# Reading a minibinder interface on a phage tail terminator protein

A phenylalanine projects from a strand of the target, a phage tail terminator family protein from Cytobacillus. Around it lie other hydrophobic side chains, an open strand edge and a rim of charged residues.

Target sequence: MITYKDIKLAINSKLINKFNIEVNSNDVKEGFIRPSFFVSLDNIAPSSTVDQVEKSLTVRINYFPTDKDNFSLELLDIQEQLENLFNLKLEVLDRLINIDEVNALTTDGVLEFSFDISFYDGKEEIDYPLMHELDYEKG

Starting minibinder, 74 residues: MEVNGLKVEVKGEKYSEKAKKFLKEAVKKILKMLIKRDPEAVKDVSNITLITTKGVINLKVEVDENGKVNVIIQ

In silico complex, binder last:
Amino acid sequence: MITYKDIKLAINSKLINKFNIEVNSNDVKEGFIRPSFFVSLDNIAPSSTVDQVEKSLTVRINYFPTDKDNFSLELLDIQEQLENLFNLKLEVLDRLINIDEVNALTTDGVLEFSFDISFYDGKEEIDYPLMHELDYEKG
Amino acid sequence: MEVNGLKVEVKGEKYSEKAKKFLKEAVKKILKMLIKRDPEAVKDVSNITLITTKGVINLKVEVDENGKVNVIIQ
Repeated sequence: MITYKDIKLAINSKLINKFNIEVNSNDVKEGFIRPSFFVSLDNIAPSSTVDQVEKSLTVRINYFPTDKDNFSLELLDIQEQLENLFNLKLEVLDRLINIDEVNALTTDGVLEFSFDISFYDGKEEIDYPLMHELDYEKG
Repeated sequence: MEVNGLKVEVKGEKYSEKAKKFLKEAVKKILKMLIKRDPEAVKDVSNITLITTKGVINLKVEVDENGKVNVIIQ
């Protein structure tokens, strides 16, 4: 029941709330500038089998700082805030998902903050054996 | 898969020149990190879908016969 889109949106919402960032999906001419967070999902395991109940993936948050040439203090501050914001649990819809393997690295003036999560893929509807199934269905 | 080049292009009248410059740089950096970790992931658009705090970016990814990756931001 939790989709990859749900996960991306939950993370984006936490970033917006924490960093007081105005979301303007239709104002692209002036909106894609520094500073910016980019959220992506990585290491997504296939989950197309009926036996697969659990998926895992890596969340990657790339932060491009306000000043492309003078960013050291800003990135340390952002990293600390991300560590606090994504500490232990991630709430997606009405579920709490464990956060593991938190990592942060700055490369080329870009902070990459990443962590792993695992969740069950929406199999609330079980195989629904009717009682008469025991008489003629052996599965 | 071997990746033998990465080109990022931003198309559309909806982007200012400043936004195009930033998006090209940002997406290129993100994709370079993805390709270094797993070159095959660049073929699967679902692995590189980006959601930013400024909106959702649509990526169209094409890989030619020589392993050059061409990315169009729309």

All structures and changes in binding described here are computed predictions, with no laboratory measurement behind them.

That phenylalanine is target Phe38. The binder's first helix lies across it, while the binder's second strand pairs with the target's backbone. Each trial makes replacements in the reference, the best design so far.

## The loops and the start of the first helix

Trial 1 is Lys14→Val/Lys54→Leu, both in binder loops. Lys14 shares a backbone hydrogen bond with target Lys29, and Lys54 rests against target Gly31 and Phe32. The result is a large predicted loss. Leu54 adds target Val28, but Val14 holds no steady contact. The lost hydrogen bond may matter, though either replacement could be responsible.

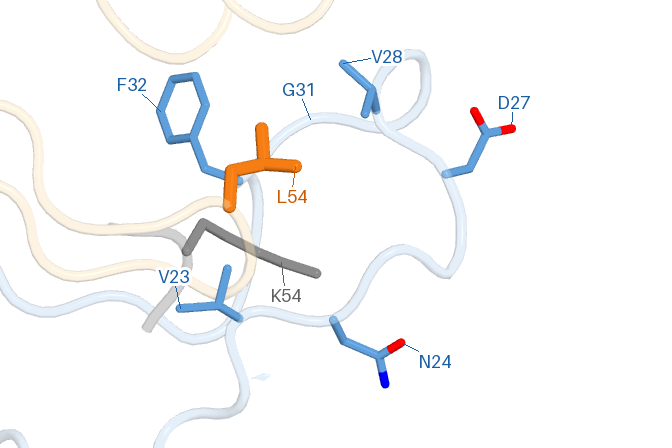
Lys54→Leu near target Val28, Gly31 and Phe32, with the old binder overlaid on the new pose, the old side chain gray, the new one orange and target residues blue. The close-ups each come from a single predicted structure, whose polar contacts are dashed; the discussion ignores those that don't recur across predictions.

Trial 2 makes Phe22→Gln/Lys54→Met. Helix residue Phe22 touches target Phe32, Ile33, Arg34, Ser36, Phe38 and Phe64, while Lys54 meets target Gly31 and Phe32. The variant ranks far lower. Met54 spreads over more surface, and Gln22 hydrogen-bonds to the backbone of target Gly31 and Ile33 but leaves the aromatic cluster, probably a poor exchange.

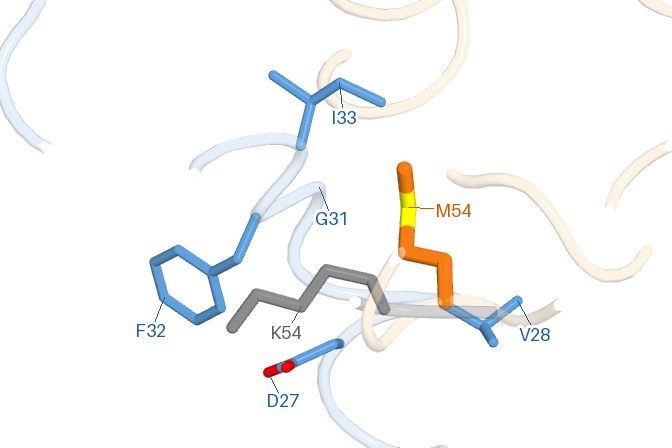
Lys54→Met near target Asp27, Val28, Phe32 and Ile33, with the old binder overlaid on the new pose.

Trial 3, Lys14→Gln/Phe22→Val, changes the partner of target Lys29 and the ring in that cluster. The predicted effect is strongly negative. Gln14 touches target Lys29 without the backbone bond, and Val22 retains only target Ile33. Valine is hydrophobic but seems too short to span this patch.

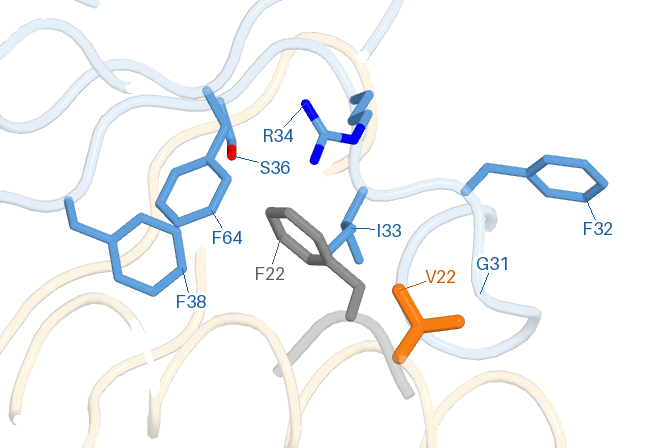
Phe22→Val among target Ile33, Arg34, Phe38 and Phe64.

Trial 4 makes Ala19→Val/Ala26→Ser in the helix. Ala19 grazes target Val28, Lys29 and Phe32, and Ala26 sits against target Phe38 and Phe64. This brings a large predicted gain and becomes the reference. Val19 presses against target Lys29, and Ser26 keeps both rings. Farther along, binder Leu34 meets target Arg60, and binder Arg37 lies against target Leu105 and Glu112. Slightly larger side chains may seat the whole helix better, but their separate contributions are unknown.

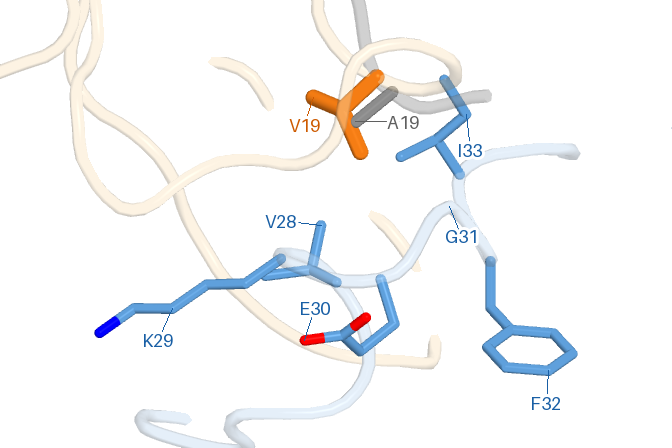
Ala19→Val beside target Val28, Lys29 and Phe32.

Trial 5 is Phe22→Ala/Leu31→Phe. Phe22 now contacts target Ile33, Arg34, Phe38 and Phe64, whereas helix residue Leu31 has no regular target partner. The pair is computed to be highly unfavorable, and no reliable binding arrangement emerges. A ring added away from the interface presumably cannot replace one removed from it.

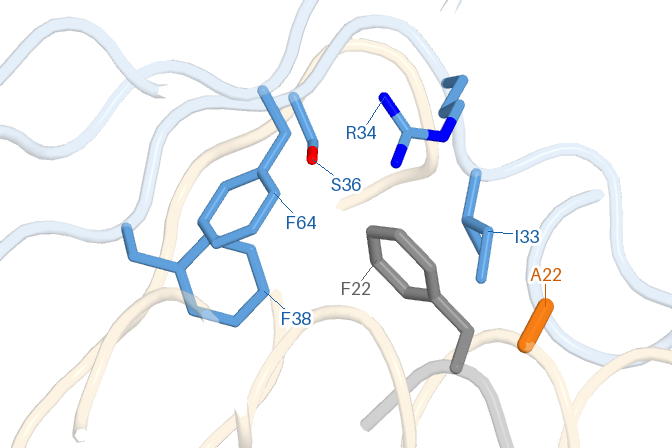
Phe22→Ala, overlaid on the reference pose, near target Ile33, Phe38 and Phe64.

## The paired strand and the helix over the sheet

Trial 6 combines Val27→Ile/Leu50→Met. Helix residue Val27 only brushes target Phe38, which Leu50 contacts from the second strand. The variant ranks higher and is carried forward as the reference. Ile27 now rests on that ring, Met50 also reaches target Ile33 and Ser36, and binder Lys54 gains a salt bridge to target Glu22. Together, the longer side chains probably fill the space around the ring better.

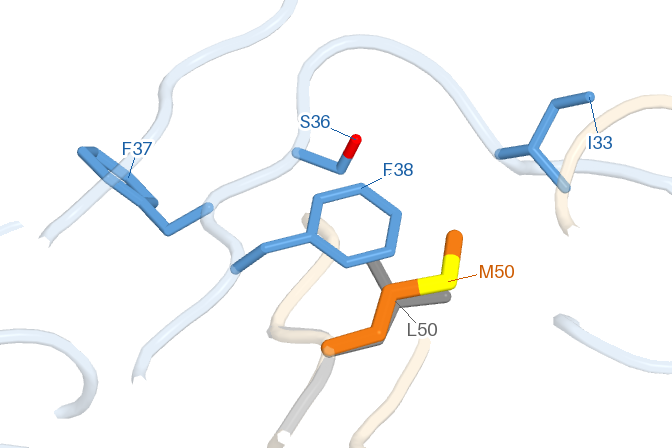
Leu50→Met beside target Ile33, Ser36 and Phe38.

Trial 7 is Met50→Pro/Ile51→His. Met50 covers target Ile33, Ser36 and Phe38. In this reference, Ile51 touches target Asn12, Leu15 and Ile21 and pairs with the backbone of target Phe37. The predicted loss is large, with no dependable pose. Proline lacks an amide hydrogen and may distort the strand, while histidine may suit the largely nonpolar patch poorly.

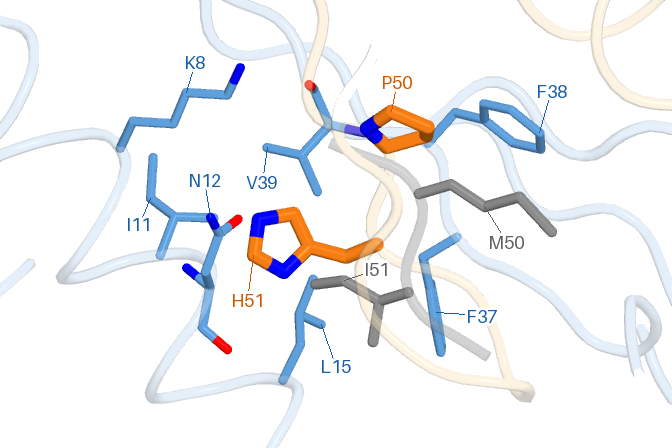
Met50→Pro/Ile51→His, overlaid on the reference pose, near target Asn12, Leu15, Phe37 and Phe38.

Trial 8 makes Ile30→Phe/Arg37→Tyr in the helix. Ile30 lies on target Phe38, Asn62 and Phe64, and Arg37 forms a salt bridge with target Glu112 near target Arg60. The design ranks far lower, and its placement is uncertain. Crowding by the new phenylalanine and loss of the charge pair are both plausible causes.

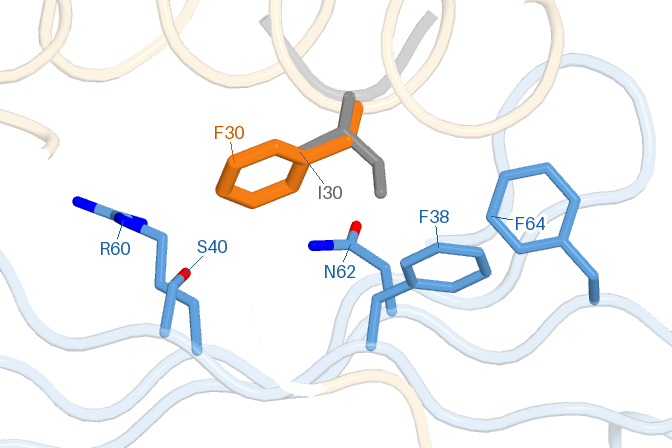
Ile30→Phe, overlaid on the reference pose, near target Phe38, Asn62 and Phe64.

In trial 9, Ser16→Asp/Ile30→His replaces a loop serine hydrogen-bonded to the backbone of target Lys29, plus the isoleucine against target Phe38 and Phe64. The predicted effect is strongly negative, leaving no trustworthy contacts to inspect. Histidine, like phenylalanine, may fit position 30 poorly, and charged aspartate cannot donate serine's side-chain hydrogen bond.

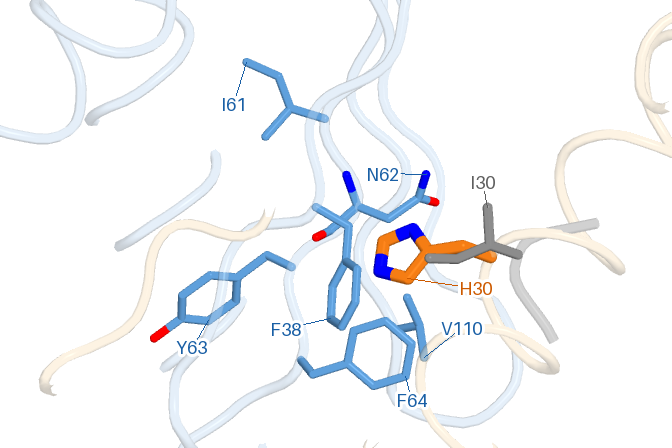
Ile30→His, overlaid on the reference pose, near target Phe38, Asn62, Phe64 and Val110.

Trial 10 is Lys18→Ser/Met33→Leu, both in the helix. Lys18 skims target Gly31 and Ile33, while Met33 reaches target Thr107, Val110 and Glu112. The change is computed to be very unfavorable. Ser18 stays marginal, Leu33 loses target Val110, and binder Lys14 and Ser16 lose interactions with target Lys29. Methionine's reach may matter, although these modest changes hardly explain so large an effect.

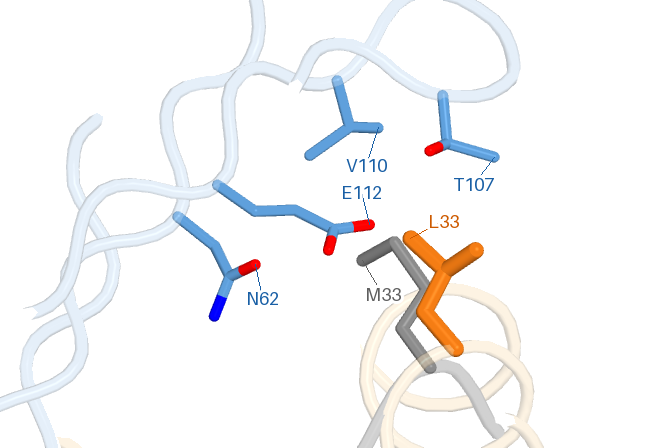
Met33→Leu beside target Thr107, Val110 and Glu112.

## Around the target's Phe32 loop

Trial 11 makes Val19→Glu/Thr53→Ser. Val19 now touches target Ile33, and loop residue Thr53 rests on target Pro35 while pairing with the backbone of target Glu22. A large predicted loss follows. Glu19 shifts to target Phe32, Ser53 makes only glancing contact, and binder residues 14 to 16 loosen from target Lys29. Both replacements remove a branched side chain that may help position these loops.

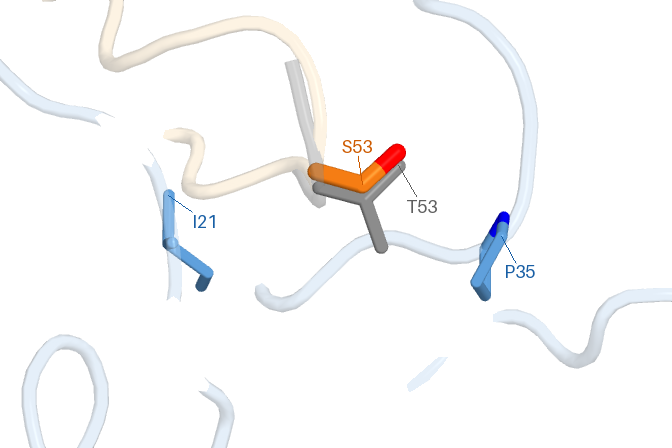
Thr53→Ser near target Ile21 and Pro35.

Trial 12, Phe22→Ile/Met50→Trp, alters residues that both contact target Ile33 and Phe38. It ranks far lower, without a well-defined complex. Both new side chains are hydrophobic, which suggests that shape matters here as well as nonpolar character.

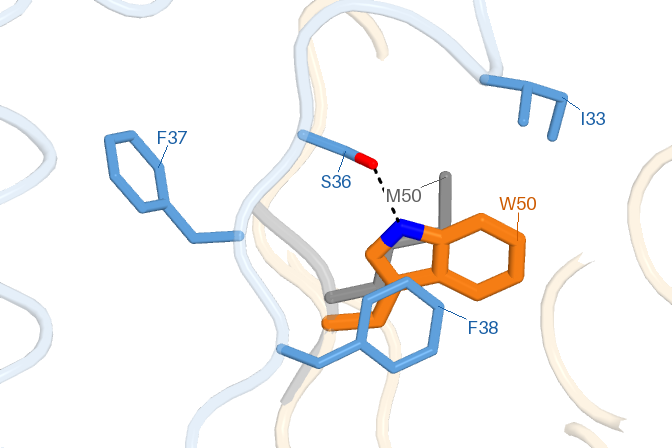
Met50→Trp with target Ile33, Ser36 and Phe38.

Trial 13 is Leu23→Ile/Met50→Gln. Both old residues touch target Phe38, Leu23 from the helix and Met50 from the strand. The predicted effect is negative. Ile23 loses steady contact, while Gln50 keeps the ring and hydrogen-bonds to target Ser36 and the backbone of target Phe32, but leaves target Ile33. The new polar bonds apparently do not repay the lost packing.

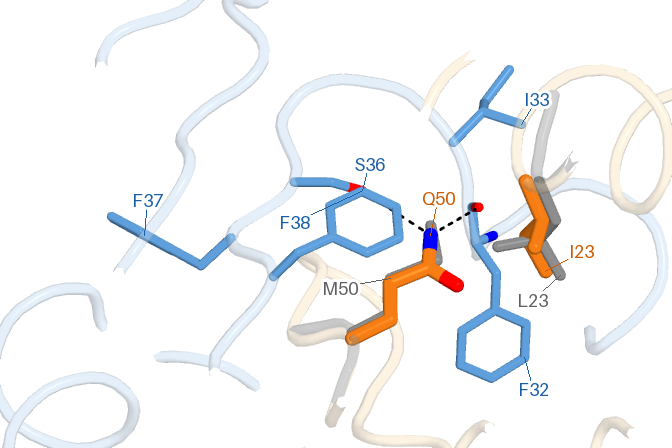
Leu23→Ile/Met50→Gln near target Phe32, Ile33, Ser36 and Phe38.

Trial 14 makes Phe22→His/Lys54→Pro. Phe22 sits against target Phe38 and Phe64, and Lys54 pairs with target Glu22 while touching target Asp27 and Phe32. This is computed to be highly unfavorable. His22 merely grazes target Ser36, and Pro54 gains a backbone hydrogen bond to target Ser25 but loses the salt bridge. A smaller, polar ring seems a poor substitute for phenylalanine, though proline may share the cost.

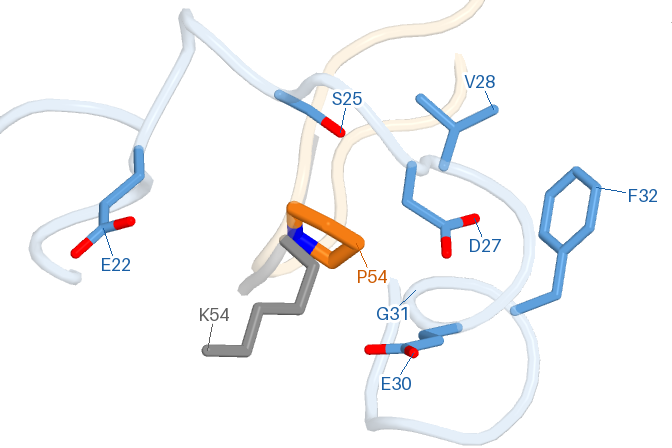
Lys54→Pro among target Glu22, Ser25, Asp27 and Val28.

## The third strand and the rim

Trial 15 is Ile57→Val/Leu59→Arg in the binder's third strand. Ile57 contacts target Val28, and Leu59 contacts target Phe38. The variant ranks far lower and cannot be placed reliably. Burying a charge beside the ring is a likely penalty, and valine may also lose reach.

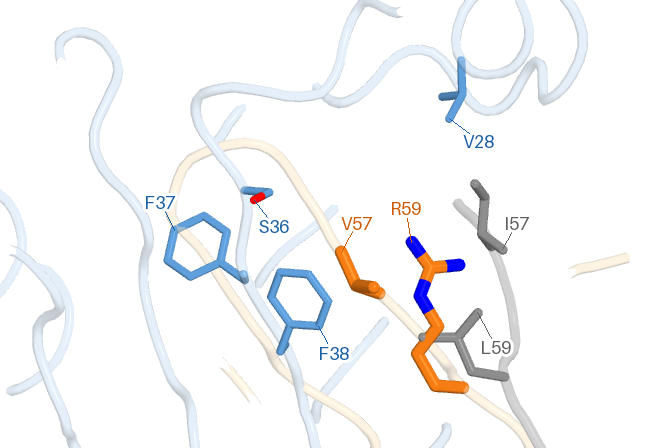
Ile57→Val/Leu59→Arg, overlaid on the reference pose, near target Val28 and Phe38.

Trial 16 makes Val45→Lys/Ile57→Gln. Loop residue Val45 lightly touches target Leu41 and Asp42, and Ile57 leans on target Val28. The predicted loss is large, and the pose is unresolved. These polar side chains may disturb either the interface or the binder's own fold.

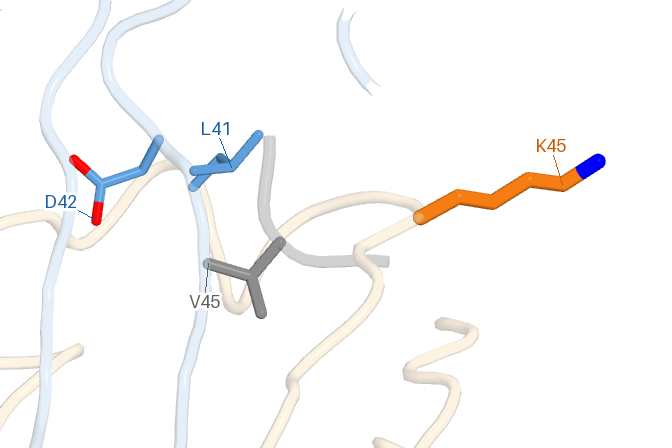
Val45→Lys, overlaid on the reference pose, near target Leu41 and Asp42.

## The whole interface

The best design comes from trial 6 and carries Ala19→Val/Ala26→Ser/Val27→Ile/Leu50→Met. It ranks far higher than the start, and its interface is predicted with confidence.

Final sequence: MEVNGLKVEVKGEKYSEKVKKFLKESIKKILKMLIKRDPEAVKDVSNITMITTKGVINLKVEVDENGKVNVIIQ

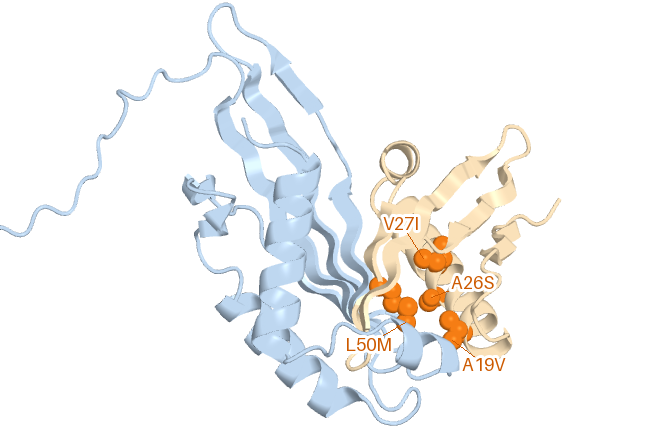
The final complex, with the target pale blue, the binder pale orange and side chains that differ from the start as orange spheres.

The predictions favor a closely fitted, mostly nonpolar collar around target Phe38. On the binder, this means phenylalanine at 22, a small residue at 26, aliphatic side chains at 23, 27, 30 and 59, and flexible methionine at 50. Binder Thr49 and Ile51 pair with the target's strand edge, while binder Val19 and Ile57 cover target Ile33 and Val28, respectively.

At the rim, the favored design keeps binder Ser16 bonded to the backbone of target Lys29 and binder Met33 reaching target Val110. Binder Arg37 and Lys54 form salt bridges with target Glu112 and Glu22.

Because replacements come in pairs, each positional preference is an inference. With that limit, the predictions argue against replacing binder Phe22, putting rings at 30 or 50, introducing proline in or near the paired strand, and trading hydrophobic packing for charge or side-chain hydrogen bonds.